Student: The target is an interleukin family protein from Muroidea: MKAQCASRWLLGMVFVLCSVHIYSLRRCLVSVDMRLLEKSFQEIRRTLQTKDTFKNVTILSTLENLRSIKPVDVCCVTNNLLTFYRDRVFKDHQETSLEVVRRISRIANSFLHMQKTLEQCVHRQCHCSQEATNATRTIHDNYNQLEVSSAALKSLGELNIFLAWIDRNHQETSAT

The starting nanobody, numbered sequentially along its chain, is: EVQLVESGGGLVQAGGSLRLSCVASGITVEKEILAWYRQPPGNERDWVATIHGDQTLSADSVKGRFTVSRDNAKNTLYLQMNSLEPEDTATYYCWDFRQVIWGQGTLVTVSS

Structure prediction before any mutation:
Amino acid sequence: MKAQCASRWLLGMVFVLCSVHIYSLRRCLVSVDMRLLEKSFQEIRRTLQTKDTFKNVTILSTLENLRSIKPVDVCCVTNNLLTFYRDRVFKDHQETSLEVVRRISRIANSFLHMQKTLEQCVHRQCHCSQEATNATRTIHDNYNQLEVSSAALKSLGELNIFLAWIDRNHQETSAT
Amino acid sequence: EVQLVESGGGLVQAGGSLRLSCVASGITVEKEILAWYRQPPGNERDWVATIHGDQTLSADSVKGRFTVSRDNAKNTLYLQMNSLEPEDTATYYCWDFRQVIWGQGTLVTVSS
């Protein structure tokens, strides 16, 4: 009963605290300026997406299909995707234009800051359901099916998908 | 383990010059895309200059005054800063684009 946040009188108080804790987890990134981040991506969007020759494949496809996600899984998916970009995508790309590289670097720095903010806010308490784990594993599987530099280029071009997901799940929670 | 260690910051009078160093380990600076950023007190980090191979790019605010370069034998990135102004007062950071890693920073203070 205690692990289920039961609604008894004293357990009713535990249920309220449990609900407030879950709500707080979803608000960790509400202060992130998504408009500046989106602007940074738009400055390079055409360059990245024009070079992507695999238009019929979507690496972040499972992110588009997560229509109903538990608040606790939002933290997990967000952290896993920030890690995916930091550890794979930004390291693997082969962009040589210094102007484009500089703009990608601004996005990468924003992701590093966002991940640090998230980790401090949740005190490393993001728990992953099986659904969230499967979604991120599928993203890695899709990435691994392409040649490494092509997968990285494609993942950079798909940033609109990830940014829309962050905006929907971290910036709109006040709307219910 | 990738590390970037900045040095060479200090107090300098306006119009003066200073050369910053960023010693790298765990990477080869010749093969990396590296940059200098700076963070003025109470403000956000601003891009200063980027180097990759023989190509460099600098922010308009420092063009003609700051020069980014490297020494491959010493595995070191440099920022030569000339004609310093009080507005150049900041903590200067080295950045590796692909490794997504910052150095610890070196403080430059330009007095009038």

Tutor: All the structures and binding outcomes we discuss are computed, not measured.

Student: The binder's F97, in CDR3, rests against target H93, V101, I104 and S105. What does F97L do?

Tutor: It brings a large predicted gain and becomes the working design. Leucine keeps only target I104 and S105, while binder W95 now reaches target A108. The smaller side chain may let the loop settle better against this helix.

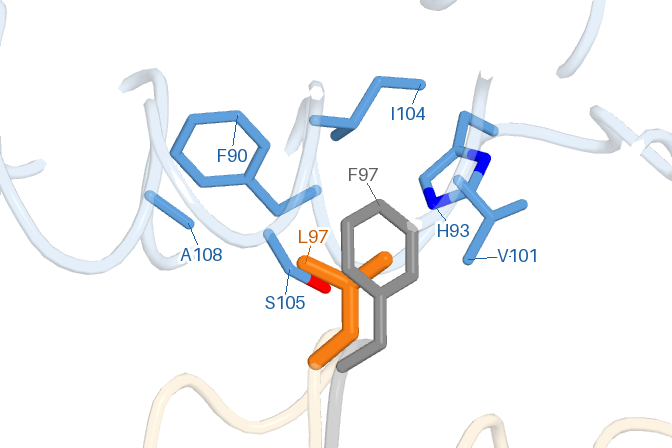
F97L beside target H93, V101, I104 and S105, with the old side chain gray, the new one orange and target residues blue. The close-ups each come from a single predicted structure, whose polar contacts are dashed; the text follows the consensus of the predictions, so the two can differ.

Student: In CDR2, Q55 touches target L98, and binder S58 has no stable contact. What about Q55R/S58Y?

Tutor: A large predicted loss, so neither is kept. Arginine retains target L98 and hydrogen-bonds to the T96 backbone, while tyrosine finds no steady partner. These contacts don't explain the loss.

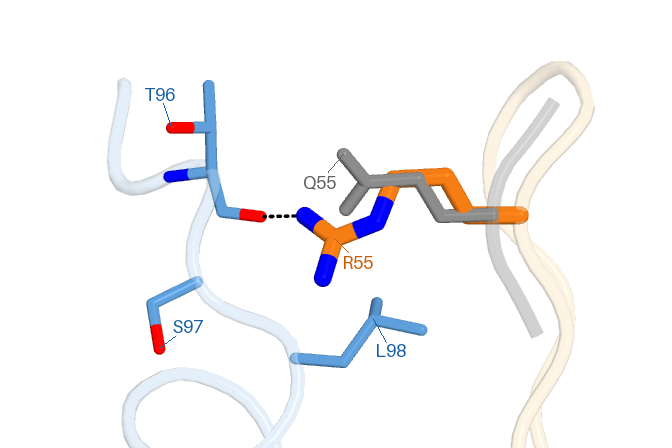
Q55R with target T96, S97 and L98.

Student: Binder L57 lies against target L98 and E99, and binder L97 against target I104 and S105. How does L57F/L97D fare?

Tutor: The predicted loss is large, and no reliable pose emerges. Burying a charge beside target I104 could be costly, though the bulkier phenylalanine may contribute.

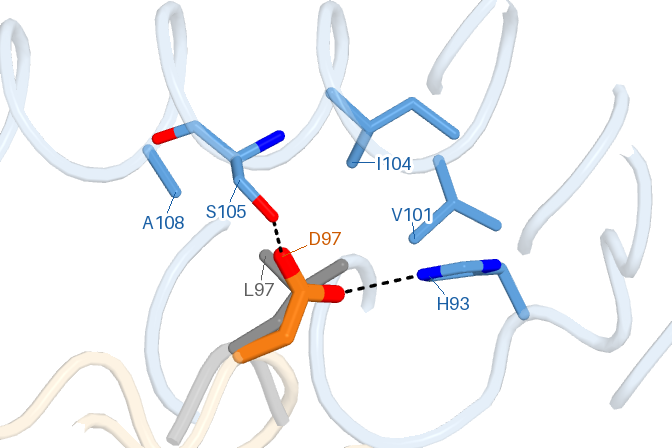
L97D among target H93, V101, I104 and S105.

Student: And H52L/Q55R? The histidine only grazes target E95, T96 and L98, and the glutamine touches L98.

Tutor: That gives a predicted gain, and both mutations join the working design. Leucine sits against target T96 and L98, arginine again bonds to the T96 backbone, and binder R98 adds a bond to the target's K91 backbone. Leucine plausibly fits this partly nonpolar patch better, but neither mutation is tested alone.

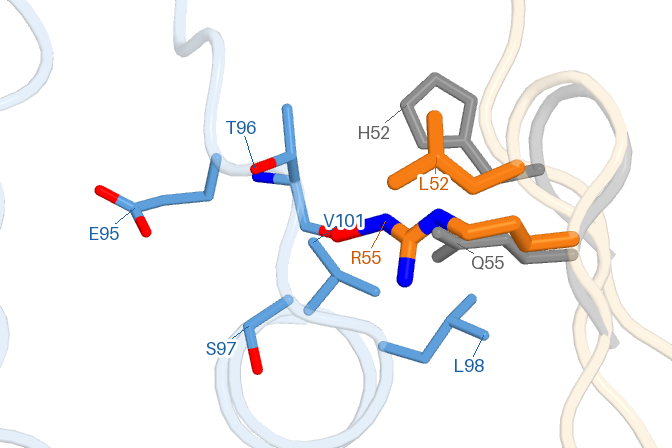
H52L/Q55R near target E95, T96 and L98.

Student: I33, in CDR1, touches target V101. What happens with I33H?

Tutor: The prediction is essentially unchanged, so isoleucine stays. Histidine keeps target V101 and hydrogen-bonds to H93, but binder R98 loses its bond to target K91, perhaps an even trade.

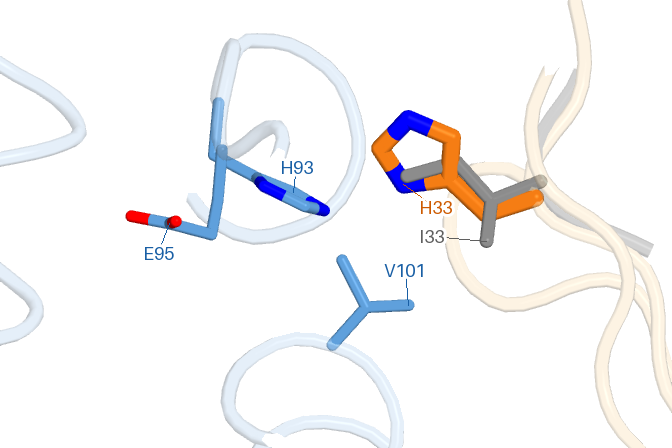
I33H with target H93, E95 and V101.

Student: Binder R98 bonds to the backbone of target K91 and H93, and binder L97 meets target I104 and S105. What about L97F/R98T?

Tutor: A large predicted loss, with no trustworthy pose. Phenylalanine undoes the earlier gain, and threonine is probably too short to replace arginine's bonds.

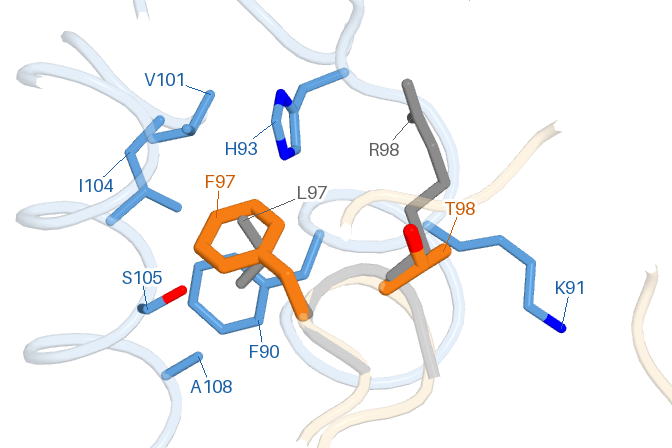
L97F/R98T laid onto the earlier design's pose, near target K91, H93, I104 and S105.

Student: Binder L52 contacts target T96 and L98. Does L52Q change anything?

Tutor: Predicted binding holds about level, and leucine remains. Glutamine keeps target L98 and bonds to the E95 backbone, while binder R55 leans on target T96. This spot seems to accept polar or nonpolar contact.

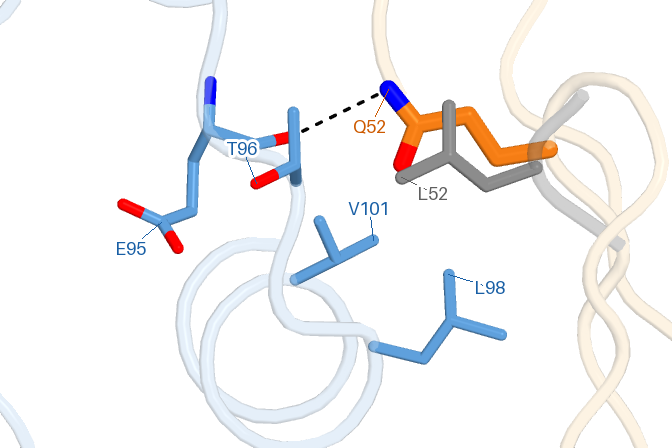
L52Q beside target E95, T96 and L98.

Student: What of T50I/R98S? The CDR2 threonine skims target L98 and V101, and the arginine holds the target backbone at K91 and H93.

Tutor: The design suffers a large predicted loss. Isoleucine reaches target V101, but serine only brushes target R86, F90 and K91. Contacts also rearrange around target S105, though losing arginine's bonds is the likelier cause.

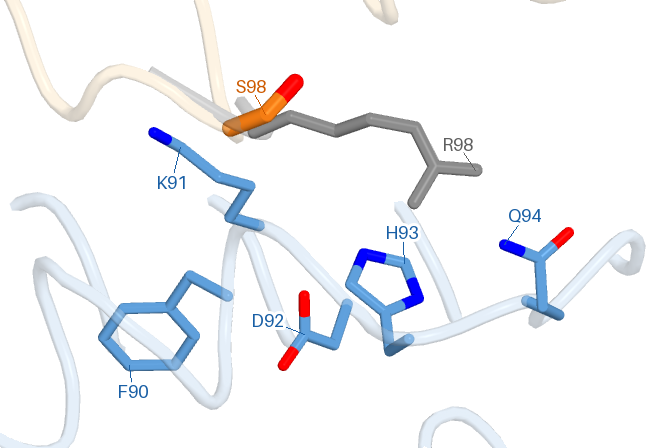
R98S with target F90, K91 and H93.

Student: R55T/R98W replaces two arginines, the first touching target T96 and L98, the second K91 and H93. What follows?

Tutor: A large predicted loss, and the binder cannot be placed reliably. Neither replacement has arginine's flexible reach or multiple hydrogen-bond donors, which may matter at either site.

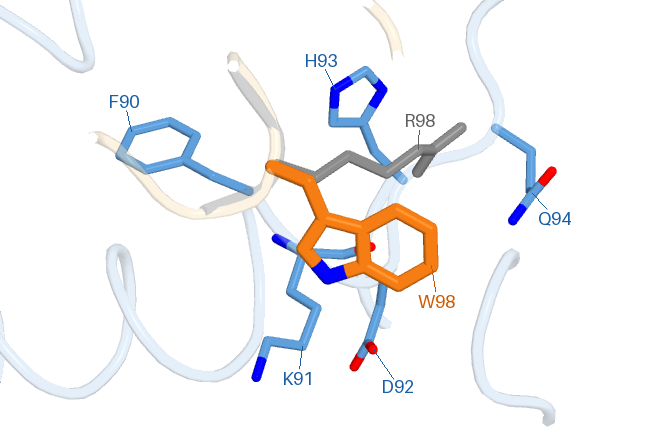
R98W laid onto the earlier design's pose, beside target K91, D92 and H93.

Student: And L97Q/Q99S? The leucine contacts target I104 and S105, while binder Q99 hardly reaches target K91.

Tutor: This is a predicted loss. The new glutamine keeps leucine's partners and bonds to target H93 and the F90 backbone, while serine has no lasting contact. Those bonds may not repay the cost of stripping water from an amide.

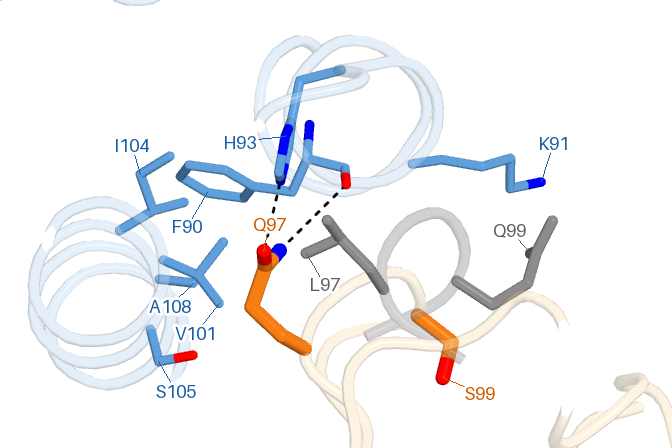
L97Q/Q99S near target F90, K91, H93 and I104.

Student: Binder V100 sits among target R86, F90, A108 and L112. With binder L97 still on target I104 and S105, how does L97F/V100A do?

Tutor: It produces a large predicted loss and no dependable pose. Alanine would probably underfill that mostly hydrophobic patch, but the returning phenylalanine could account for the loss itself.

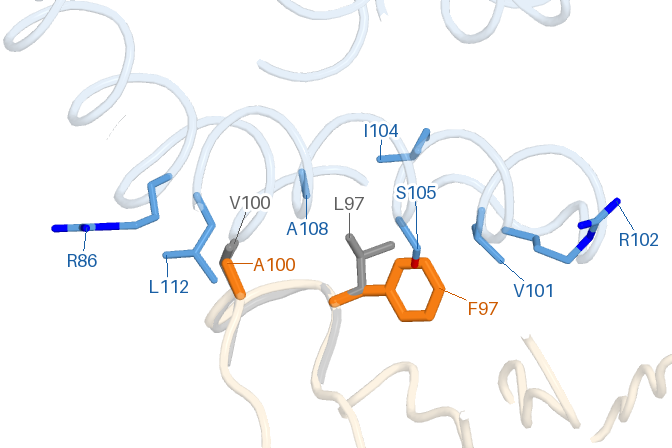
L97F/V100A laid onto the earlier design's pose, with target R86, I104, A108 and L112.

Student: From those same contacts, what does L97H/V100I give?

Tutor: Another large predicted loss. Histidine bonds to target H93 and S105 and touches V101 and I104, while isoleucine loses target A108. A polar ring and a longer branch may both disturb the loop's fit.

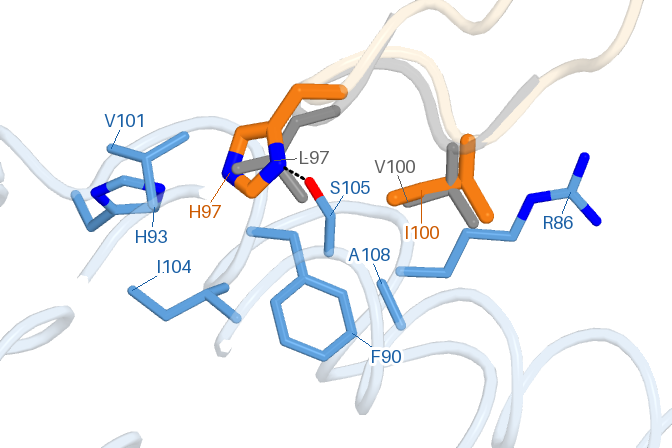
L97H/V100I among target R86, F90, H93 and S105.

Student: L52Y/L97N changes the leucine on target T96 and L98, and the one on target I104 and S105. The result?

Tutor: A large loss is predicted. Tyrosine keeps both partners, whereas asparagine bonds to target H93, S105 and the V101 backbone but leaves I104. Binder position 97 appears to favor nonpolar fit over hydrogen bonds.

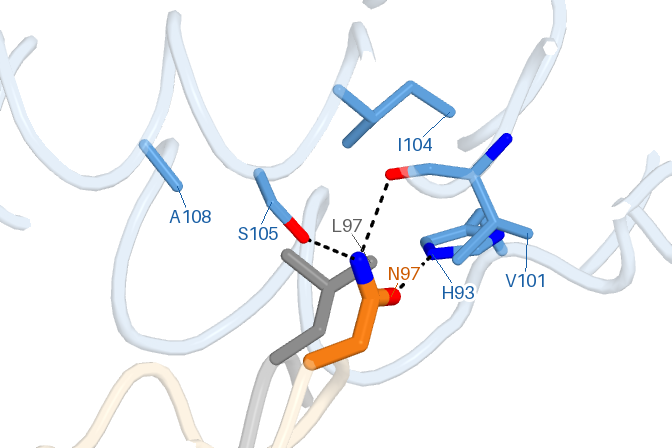
L97N beside target H93, V101, I104 and S105.

Student: What about L52H/V100I, with the leucine on target T96 and L98 and the valine in the patch around target F90?

Tutor: The predicted loss is large, and the pose is uncertain. Histidine reverses part of an earlier gain, and isoleucine may crowd the patch, but their effects can't be separated.

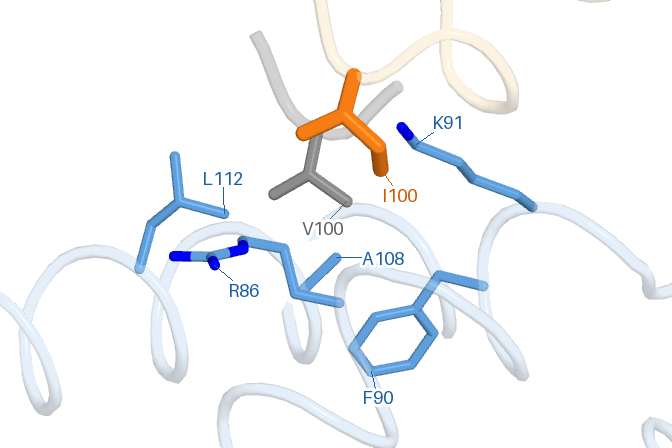
V100I with target R86, F90, A108 and L112.

Student: Neither T28 nor E32, in CDR1, contacts the target steadily. What does T28S/E32S do?

Tutor: It yields a predicted gain, and the working design takes both. Neither serine makes a stable contact. In the framework, binder Y37 now bonds to target N109 and the binder's R45 backbone to target R106, while binder L52 leaves target L98. The effect seems indirect, with no clear mechanism.

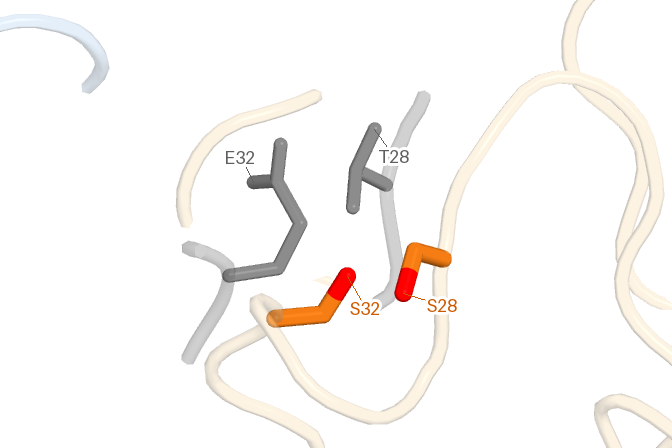
T28S/E32S, with no target residue near enough to draw.

Student: Binder L57 touches target L98 and E99, and binder I101 has no regular partner. How does L57R/I101F fare?

Tutor: It shows a large predicted loss, without a reliable pose. Arginine may suit target L98 poorly despite the nearby acidic E99, or phenylalanine may disturb CDR3.

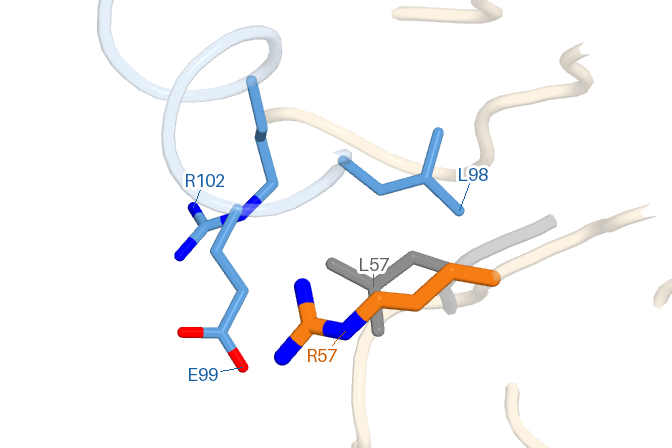
L57R near target L98, E99 and R102.

Student: And L57Y/W95M? That leucine meets target L98 and E99, while the tryptophan bonds to target S105 and covers A108, N109 and L112.

Tutor: A large predicted loss. Tyrosine keeps only target L98, and methionine scarcely reaches S105. The pose shifts, and bonds to target T96, R106 and N109 disappear. The broad tryptophan ring probably helps seat the binder, though tyrosine may share the blame.

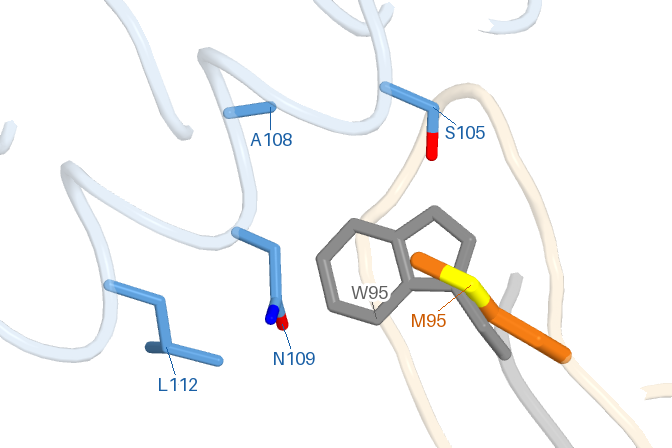
W95M with target S105, A108, N109 and L112.

Student: Binder I33 rests on target V101, and binder T50 grazes target L98, V101 and R102. What about I33Y/T50I?

Tutor: The pair brings a large predicted loss. Tyrosine adds target H93 and a bond to the E95 backbone, and isoleucine meets target R102. Framework bonds rearrange, and binder W95 loses its packing against target S105, suggesting that the extra bulk disrupts the fit elsewhere.

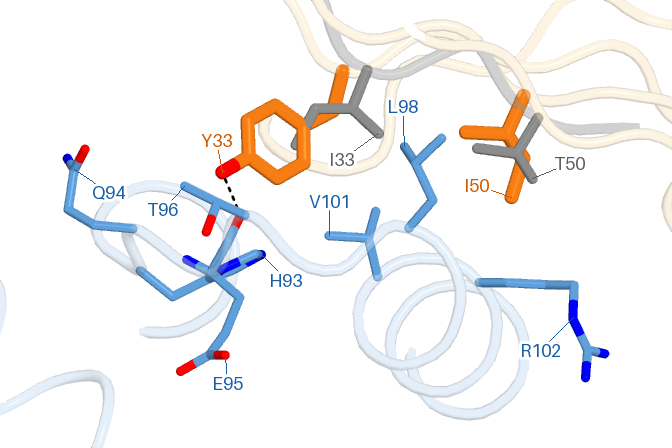
I33Y/T50I among target H93, E95, V101 and R102.

Student: Which design is best overall?

Tutor: The one carrying T28S/E32S/H52L/Q55R/F97L, a large predicted gain over the start, with a confidently modelled interface: EVQLVESGGGLVQAGGSLRLSCVASGISVEKSILAWYRQPPGNERDWVATILGDRTLSADSVKGRFTVSRDNAKNTLYLQMNSLEPEDTATYYCWDLRQVIWGQGTLVTVSS

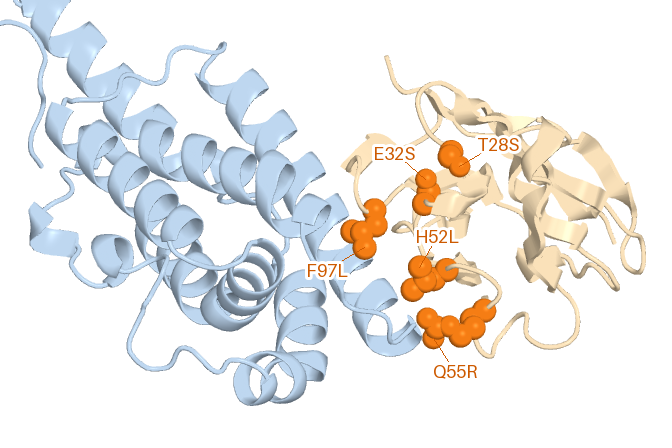
The whole final complex, with the target pale blue, the binder pale orange and side chains that differ from the start as orange spheres.

Student: So what does this target want from a binder?

Tutor: The predictions favor a closely fitted CDR3: leucine at 97 against target I104 and S105, tryptophan at 95 along the helix from S105 to L112, valine at 100 by target F90, and arginine at 98 reaching the target's K91 and H93 backbone. In CDR2, they favor leucine or glutamine at 52, arginine at 55 for the target's T96 backbone, and leucine at 57 on target L98. In CDR1, isoleucine or histidine at 33 covers target V101, and the serine pair at 28 and 32 seems to help indirectly.

They argue against aromatic, polar or charged residues at binder position 97, replacing binder W95, R98 or V100, and adding bulk at 50 or 57. Most of those warnings rest on paired mutations, so the firmest predicted preference is leucine over phenylalanine at 97.